The binder covers a surface formed by the target's N-terminal helical region and a neighbouring strand, with aromatic, aliphatic and basic side chains. The target is a ribosomal protein L7Ae/L30e/S12e/Gadd45 domain-containing protein from Thermoprotei, possibly one domain of it.

Target sequence: MVRGMSWYVNYLANTLRRKYGVLGRVAARYVKAGFSVRVLKDVIVAQGKGMKYVITAAENPKEAVRLGSRVIEVAGKLGGVPVVALYGRARWGPIIGELRGIGVRVKLVRG

Starting minibinder, 75 residues: SRRRRRRIRRLVRRFVNFLRAYDAGDPNLPPEEEDEEVVVVSAREVRAFGELLELYKRTGNKEEPIRELIRMFSQ

Folding the sequences together gives this model.
């Protein structure tokens, strides 16, 4: 690992969070994991490790299923795997099964 | 090409803003220039900027790392 990568990754993560809020925080996690990322209006596209992910972020259970349905539609158009990042400390338990039931990969992301 | 030159100018701007934050010791320092273009971030950019920061630290100037950045992304 190149020593300066850690400093730049931290700087970039802060930039993404500042510009794009919760979606930017999620994008930063994919950058830290070695993905190339693109921030679109309401989703992130992350490519790397032979995969393409299309990700949205939900901050509460009420919006999570709607965002799951949306990200399935967008991922279908872009040819990627639909993902909903569940951001924060809500009670996610019941919603995880529902999201998986509609075909979305679920990622828990602590604030 | 025009597309490539535009991409390189964007990368140089990002790198200069990054170095300014590094020199200040503040990874949260907002950019001084128009900052509209953190829309696409490649793994290649991340690796390159890490290497170029190490070059910056060795040389003490930003001109050589910027020249190298341009060389890396013009290929």
């Amino acid at each position: 690992m190149v020593r300066g990568m850690s400093w730049y990754v931290n700087y970039l993560a802060n930039t993404l969070r500042r510009k794009y809020g919760v979606l930017g925080r999620v994008a930063a996690r994919y950058v830290k994991a070695g993905f190339s990322v693109r921030v679109l209006k309401d989703v992130i596209v992350a490519q790397g490790k032979g995969m393409k992910y299309v990700i949205t972020a939900a901050e509460n259970p009420k919006e999570a299923v709607r965002l799951g349905s949306r990200v399935i539609e967008v991922a279908g158009k872009l040819g990627g795997v639909p993902v909903v990042a569940l951001y924060g400390r809500a009670r996610w338990g019941p919603i995880i099964g529902e999201l998986r039931g509609i075909g979305v990969r679920v990622k828990l992301v602590r604030g | 090409s025009r597309r490539r030159r535009r991409r390189i100018r964007r990368l140089v701007r990002r790198f200069v803003n990054f170095l300014r934050a590094y020199d200040a010791g503040d990874p949260n320092l907002p950019p001084e220039e128009e900052d509209e273009e953190v829309v696409v971030v490649s793994a290649r950019e991340v690796r390159a900027f890490g290497e170029l920061l190490e070059l910056y630290k060795r040389t003490g100037n930003k001109e050589e790392p910027i020249r190298e950045l341009i060389r890396m992304f013009s290929q």

Every structure and outcome here comes from computation rather than experiment. The binder meets the target through two helices and the long loop between them. Each round edits the parent sequence, meaning the best design so far, and is judged against it.

Round 1 combines p.Phe18Gly and p.Arg47Leu. In the binder's first helix, Phe18 rests against target Trp7, Tyr8 and Tyr11, while Arg47 in the second helix contacts target Met5. The variant is predicted to be a worse binder and is dropped. Both new residues only graze their former partners, and binder Val46 leaves Tyr8, although binder Arg14 and Leu53 pick up contacts. Removing a ring from an aromatic cluster is a plausible cost, but the edits are not separated.

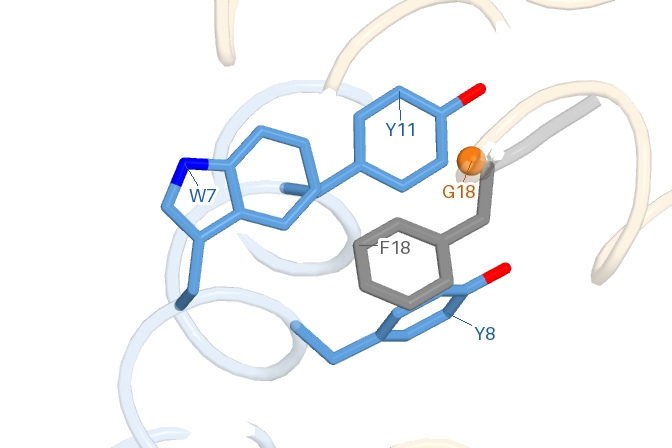
Binder edit p.Phe18Gly beside target Trp7, Tyr8 and Tyr11, with the old side chain gray, the new one orange and target residues blue. Each close-up shows one of several predicted models, with close polar atoms joined by dashes; the text goes by what most predictions agree on, which may be fewer bonds.

Round 2 introduces p.Val40Asn in the loop, where the valine lies against target Arg38. Predicted target engagement improves, and the variant becomes the parent sequence. Asn40 makes only glancing contact with target Val37 and Arg38, so no new interaction explains the gain. A polar amide may suit a site beside a charged side chain better than a hydrophobic valine does.

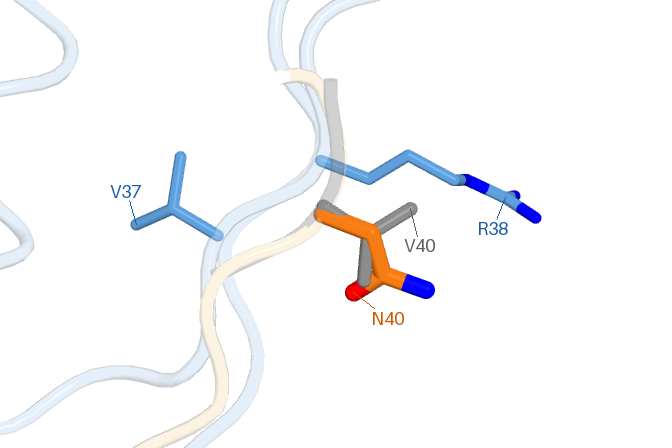
Binder edit p.Val40Asn beside target Val37 and Arg38.

Round 3 pairs p.Val41Ile with p.Val46Pro. In the parent sequence, loop residue Val41 contacts target Leu12 and forms a backbone hydrogen bond with target Val37; Val46, early in the second helix, touches target Tyr8. Modelled affinity comes out ahead, and both edits are kept. Ile41 retains those interactions and also reaches target Val31, while Pro46 lies against target Met5 and Val31. Binder Pro30, Asn40 and Ala43 gain contacts, and Arg47 leaves Met5. The pair probably fills this hydrophobic patch more completely, and proline is well tolerated in a helix's first turn.

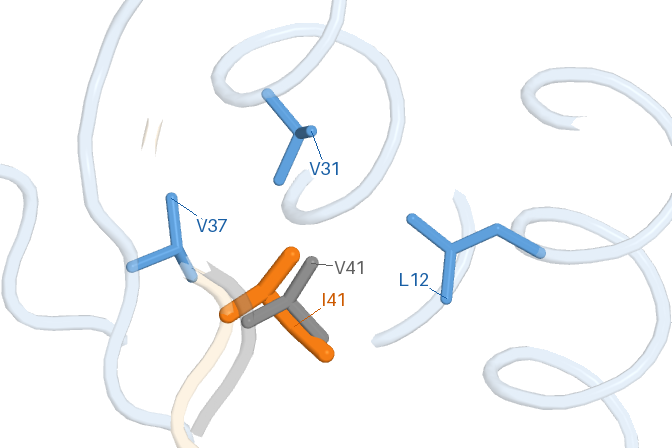
Binder edit p.Val41Ile with target Leu12, Val31 and Val37.

Round 4 tests p.Ala21Arg and p.Glu37Val. Ala21 in the first helix sits against target Trp7 and Tyr11, and loop residue Glu37 brushes target Lys19 and Tyr20. Computed binding is far weaker, so the parent sequence stands. Arg21 keeps Tyr11 but loses Trp7 and brings a positive charge near target Arg18, while Val37 only skims Tyr20. Crowding and repulsion at position 21 could contribute, as could removing an acid near Lys19.

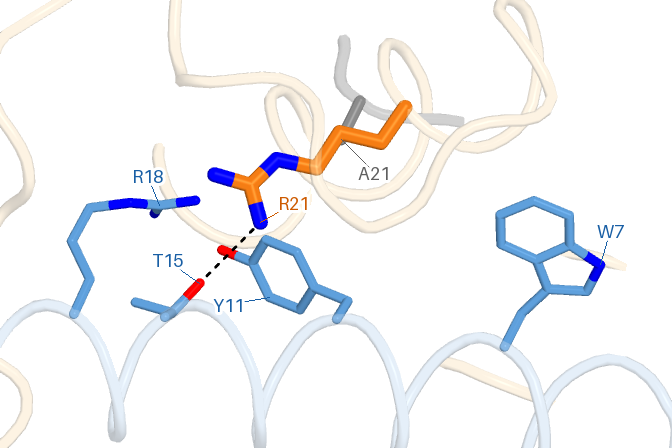
Binder edit p.Ala21Arg with target Trp7, Tyr11, Thr15 and Arg18.

Round 5 makes the single edit p.Phe18Gln, replacing the ring that contacts target Trp7, Tyr8 and Tyr11. The prediction is a far worse binder, and the edit is discarded. The variant cannot be placed reliably on the target, so its contacts are unknown. Since glycine here also accompanies a decline, the aromatic cluster probably needs a large nonpolar partner.

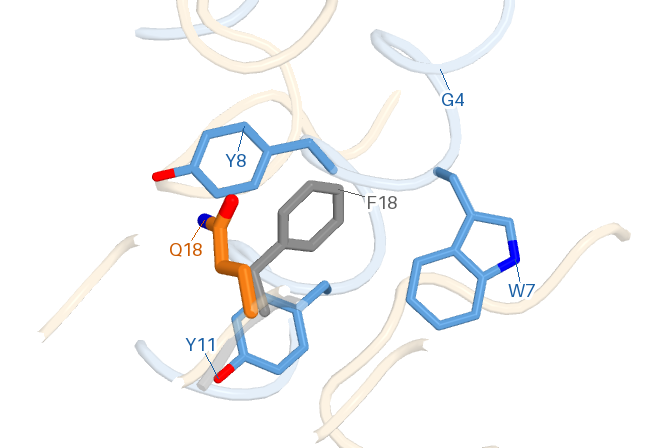
Binder edit p.Phe18Gln, overlaid on the parent pose, with target Gly4, Trp7, Tyr8 and Tyr11.

Round 6 changes adjacent loop residues with p.Ser42Asn and p.Ala43Leu. Ser42 lightly touches target Phe35 and Ser36; Ala43 rests on Phe35 and hydrogen-bonds through its backbone to Ser36. Modelled engagement is reduced, and neither edit is kept. Asn42 stays marginal, Leu43 contacts Ser36 without the hydrogen bond or the Phe35 contact, and binder Asn40 leaves target Arg38. Larger side chains may keep this stretch from seating closely.

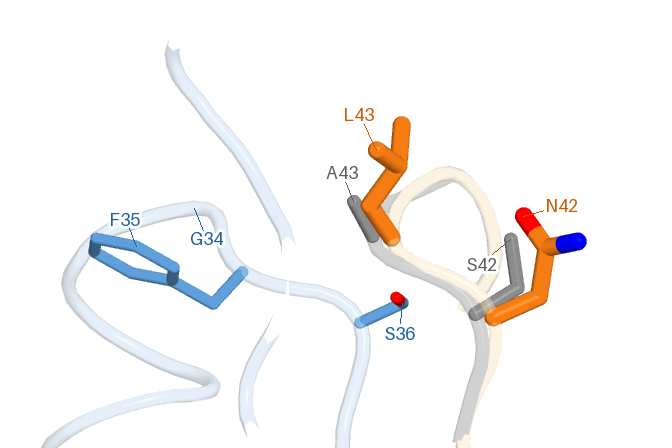
Binder edits p.Ser42Asn and p.Ala43Leu with target Gly34, Phe35 and Ser36.

Round 7 combines p.Ala43Leu, at the same Phe35 and Ser36 site, with p.Glu51Ile in the second helix, where the glutamate contacts target Val2. Predicted affinity falls far behind, leaving the parent sequence unchanged. Ile51 still touches Val2, and Leu43 contacts Phe35 and Ser36 but again lacks the hydrogen bond. Binder Ile41 and Pro46 both lose target Val31. Leucine may wedge the loop away from that patch, although it is never tested alone.

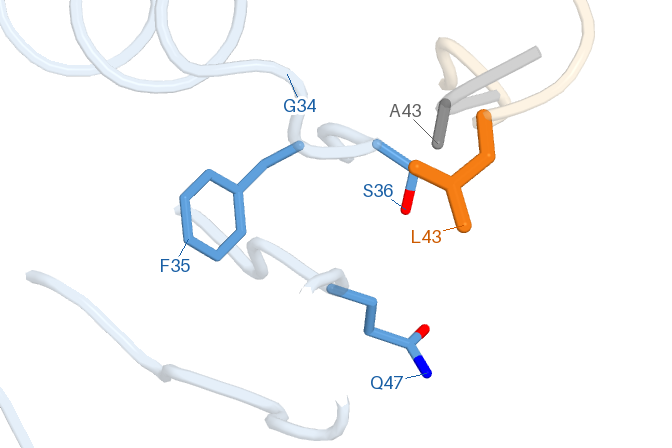
Binder edit p.Ala43Leu with target Gly34, Phe35, Ser36 and Gln47.

Round 8 applies p.Ala21Glu and p.Glu45Met. Ala21 contacts target Trp7 and Tyr11, while Glu45, at the start of the second helix, lies against target Tyr8 and hydrogen-bonds to it. Binding is computed to be far weaker, and the variant is set aside. No dependable binding arrangement emerges. Methionine is a poor substitute for a carboxylate as a hydrogen-bond acceptor, and position 21 may lack room for a long side chain of either charge; either edit could be responsible.

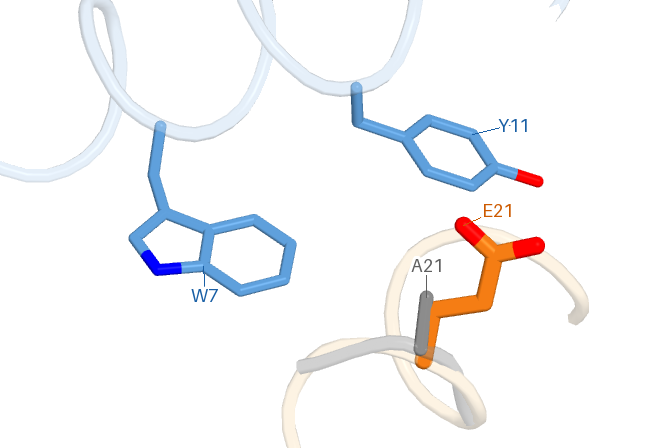
Binder edit p.Ala21Glu, overlaid on the parent pose, with target Trp7 and Tyr11.

Round 9 introduces p.Asn17Asp and p.Val38Pro. Asn17 in the first helix grazes target Tyr11, and loop residue Val38 has no consistent target contact. The variant is predicted to be a better binder and becomes the parent sequence. Asp17 remains peripheral, and Pro38 only brushes target Tyr20 and Val39, but neighbouring binder Val39 gains a hydrogen bond from its backbone to Tyr20. Proline may hold the loop in a favorable shape, and the added acid may complement the basic target; their shares are unresolved.

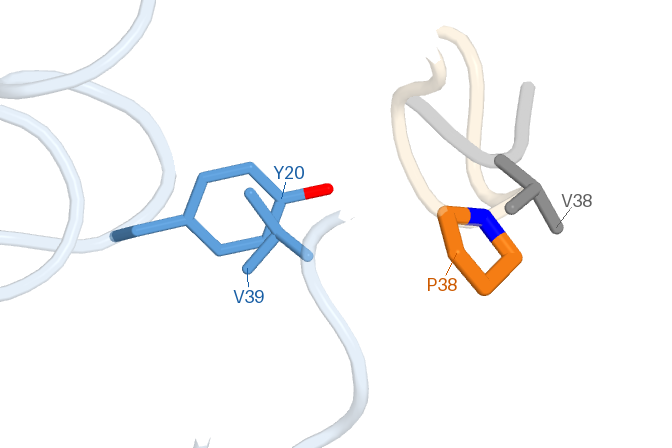
Binder edit p.Val38Pro beside target Tyr20 and Val39.

Round 10 tests p.Asn28Ala and p.Glu36Asn, both in the loop. Asn28 contacts target Asn14 and hydrogen-bonds through its backbone to target Arg18, while Glu36 skims target Lys19. Predicted engagement is comparable, so the parent sequence is retained. Both new residues reproduce these contacts, though binder Asn40 leaves target Arg38. A bond made by the backbone needs no particular side chain, which probably explains the tolerance at position 28.

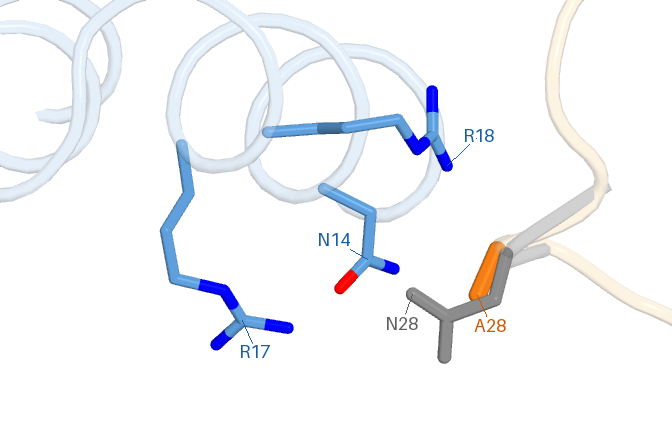
Binder edit p.Asn28Ala with target Asn14, Arg17 and Arg18.

Round 11 makes the single edit p.Ile41Leu. The isoleucine contacts target Leu12 and Val31 and pairs its backbone with target Val37. Modelled affinity comes out behind, and isoleucine stays. Leu41 preserves those interactions, but binder Asn40, Ala43 and Arg47 lose contact with target Arg38, Ser36 and Val2, respectively. Branching at the beta carbon, which isoleucine and valine share and leucine lacks, may favor the extended backbone that positions these neighbours.

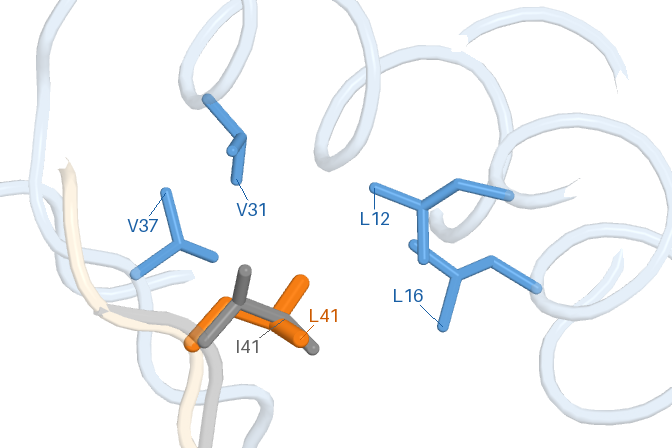
Binder edit p.Ile41Leu with target Leu12, Leu16, Val31 and Val37.

Round 12 introduces p.Asn28Asp, where the asparagine touches target Asn14 and its backbone bonds to target Arg18. Computed binding is essentially unaltered, and the edit is not adopted. Asp28 keeps both interactions and adds salt bridges to target Arg17 and Arg18. Such pairs may bring little net benefit because the charges give up favorable contact with water to form them.

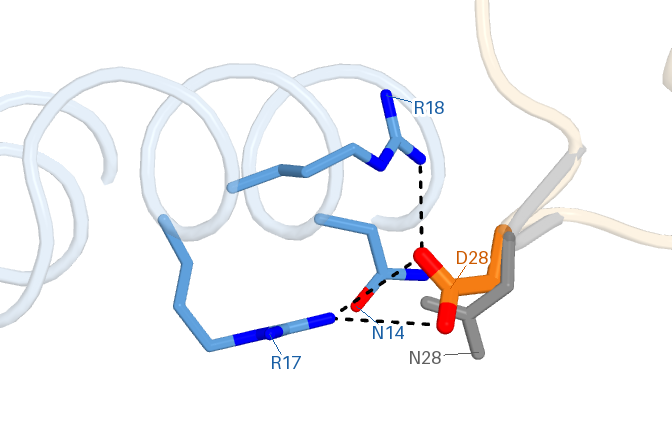
Binder edit p.Asn28Asp with target Asn14, Arg17 and Arg18.

Round 13 pairs p.Arg14Tyr in the first helix with p.Glu36Trp in the loop. The old residues make only light contact, with target Tyr8 and Lys19 respectively. The prediction is a far worse binder, and both edits are dropped. Binder Tyr14 hydrogen-bonds to Tyr8 and contacts it and target Tyr11, while Trp36 lies against target Thr15 and Lys19. However, binder Asp35 and Glu37 lose their backbone hydrogen bonds to Lys19, and binder Val39 leaves target Leu16. The new rings appear to gain contacts at the expense of the loop's fit.

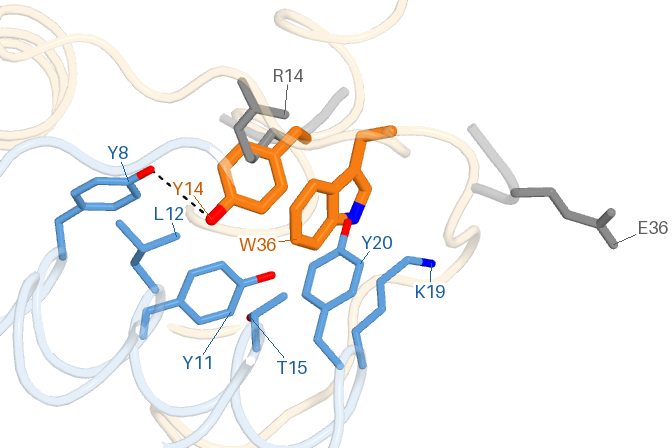
Binder edits p.Arg14Tyr and p.Glu36Trp, with the old binder overlaid on the new pose, beside target Tyr8, Tyr11, Thr15 and Lys19.

Round 14 tests p.Asn40Arg at the loop position lying against target Arg38. Modelled engagement is comparable, and asparagine is retained. Arg40 still contacts Arg38 despite their like charges. Together with the earlier gain on replacing valine, this suggests that polarity matters more here than a specific side chain.

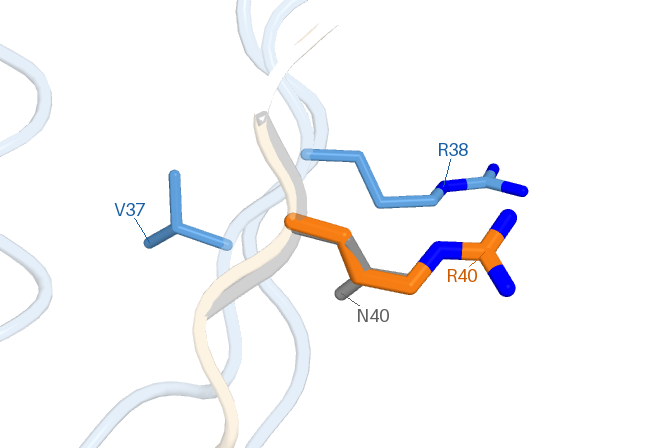
Binder edit p.Asn40Arg beside target Val37 and Arg38.

Round 15 combines p.Pro31Glu and p.Pro46Gln. Loop residue Pro31 grazes target Arg18, and Pro46 rests on target Met5 and Val31. Predicted affinity comes out far behind, so both prolines remain. Glu31 forms a salt bridge with target Lys19, and Gln46 keeps Met5 but trades Val31 for target Tyr8. Binder Ile41 also loses Val31, Ala43 leaves target Phe35, and Glu37 loses its backbone bond to Lys19. A polar residue at the hydrophobic patch and a more flexible backbone are both plausible causes.

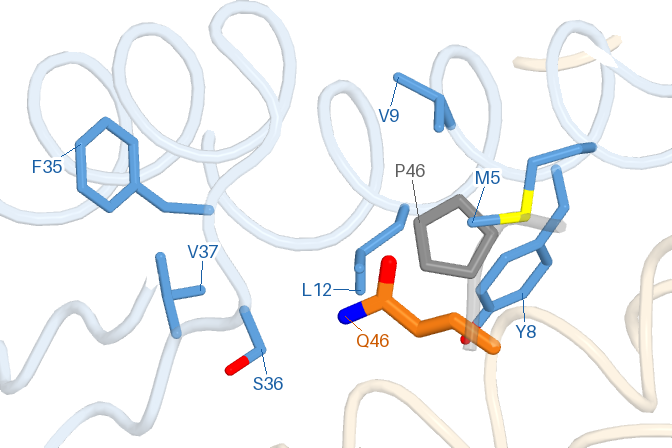
Binder edit p.Pro46Gln with target Met5, Tyr8, Val9, Leu12 and Phe35.

Round 16 applies p.Pro27His and p.Asn28Glu in the loop. Pro27 contacts target Trp7 and bonds through its backbone to target Asn14; Asn28 contacts Asn14 and bonds likewise to target Arg18. Computed binding is about the same, and the parent sequence stands. All these interactions persist, and His27 also reaches target Tyr11. This segment again seems to depend mainly on its backbone.

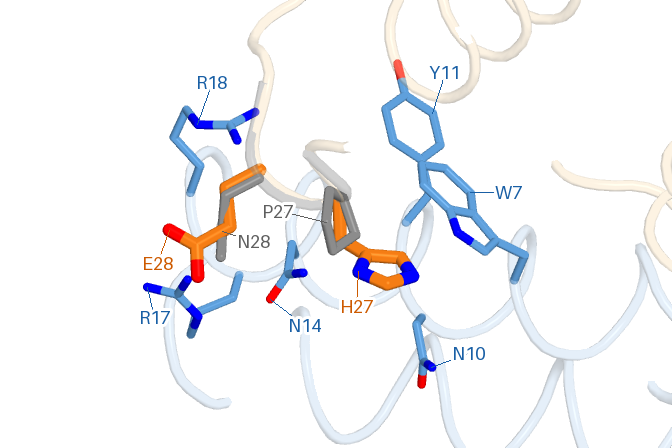
Binder edits p.Pro27His and p.Asn28Glu with target Trp7, Tyr11, Asn14 and Arg18.

Round 17 pairs p.Tyr22Pro with p.Asn40Ile. Tyr22 in the first helix contacts target Trp7, and Asn40 lies against target Arg38. The variant is predicted to be a far worse binder and is discarded. Its position on the target is too uncertain to assign contacts. Proline removes an aromatic contact and may distort the helix, while isoleucine returns a hydrophobic group to position 40; neither effect is isolated.

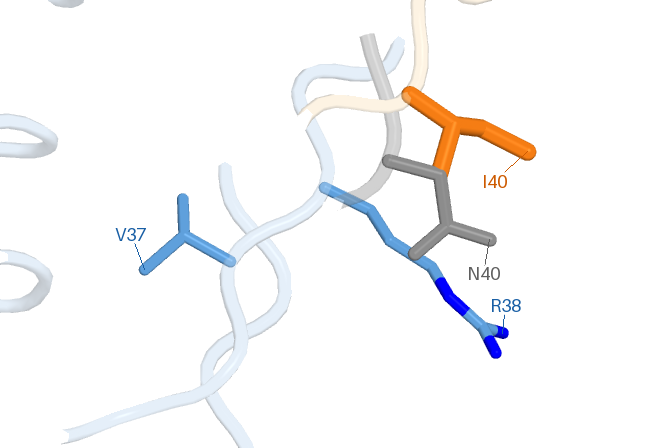
Binder edit p.Asn40Ile beside target Val37 and Arg38.

The best design overall is the round 9 variant, carrying p.Asn17Asp, p.Val38Pro, p.Val40Asn, p.Val41Ile and p.Val46Pro. It is predicted to bind far better than the starting design, and its interface is modelled with confidence.

Final sequence: SRRRRRRIRRLVRRFVDFLRAYDAGDPNLPPEEEDEEPVNISAREPRAFGELLELYKRTGNKEEPIRELIRMFSQ

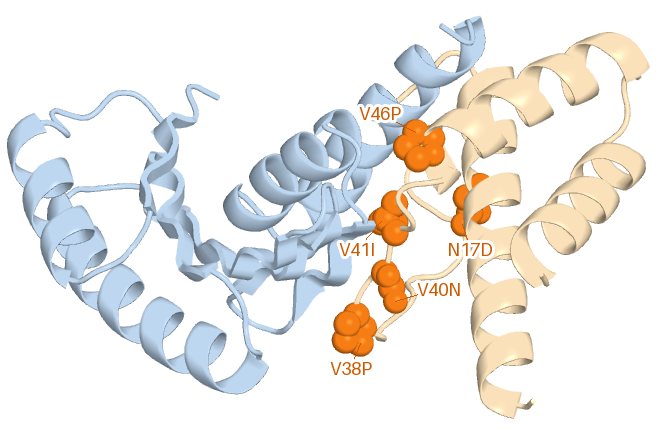
The whole final complex, with the target pale blue, the binder pale orange and side chains that differ from the start as orange spheres.

The predictions favor a binder that fits two nonpolar areas and links them with a closely seated loop. At target Trp7, Tyr8 and Tyr11, they favor a large aromatic at binder position 18, supported by small Ala21, aromatic Tyr22 and Phe49, and hydrogen-bonding Glu45. At target Met5, Leu12 and Val31, they favor isoleucine over leucine at binder position 41, together with proline at 46 and a small residue at 43. Support is firmest for Phe18 and Ile41, which are tested by single edits.

In the loop, the favored design pairs the backbones of binder Val39 and Ile41 with the target strand and keeps backbone hydrogen bonds to target Asn14, Arg18, Lys19 and Tyr20. Binder Pro38, introduced with Asp17, suits this arrangement. Position 40 appears to prefer a polar side chain, and position 28 accepts several. The predictions argue against removing the ring at 18 and, from paired edits only, against long charged residues at 21, bulk at 43, large aromatics at 14 and 36, proline at 22 and glutamine at 46. Added salt bridges bring no predicted gain in the variants tested, so preserving the loop's fit is the better-supported priority.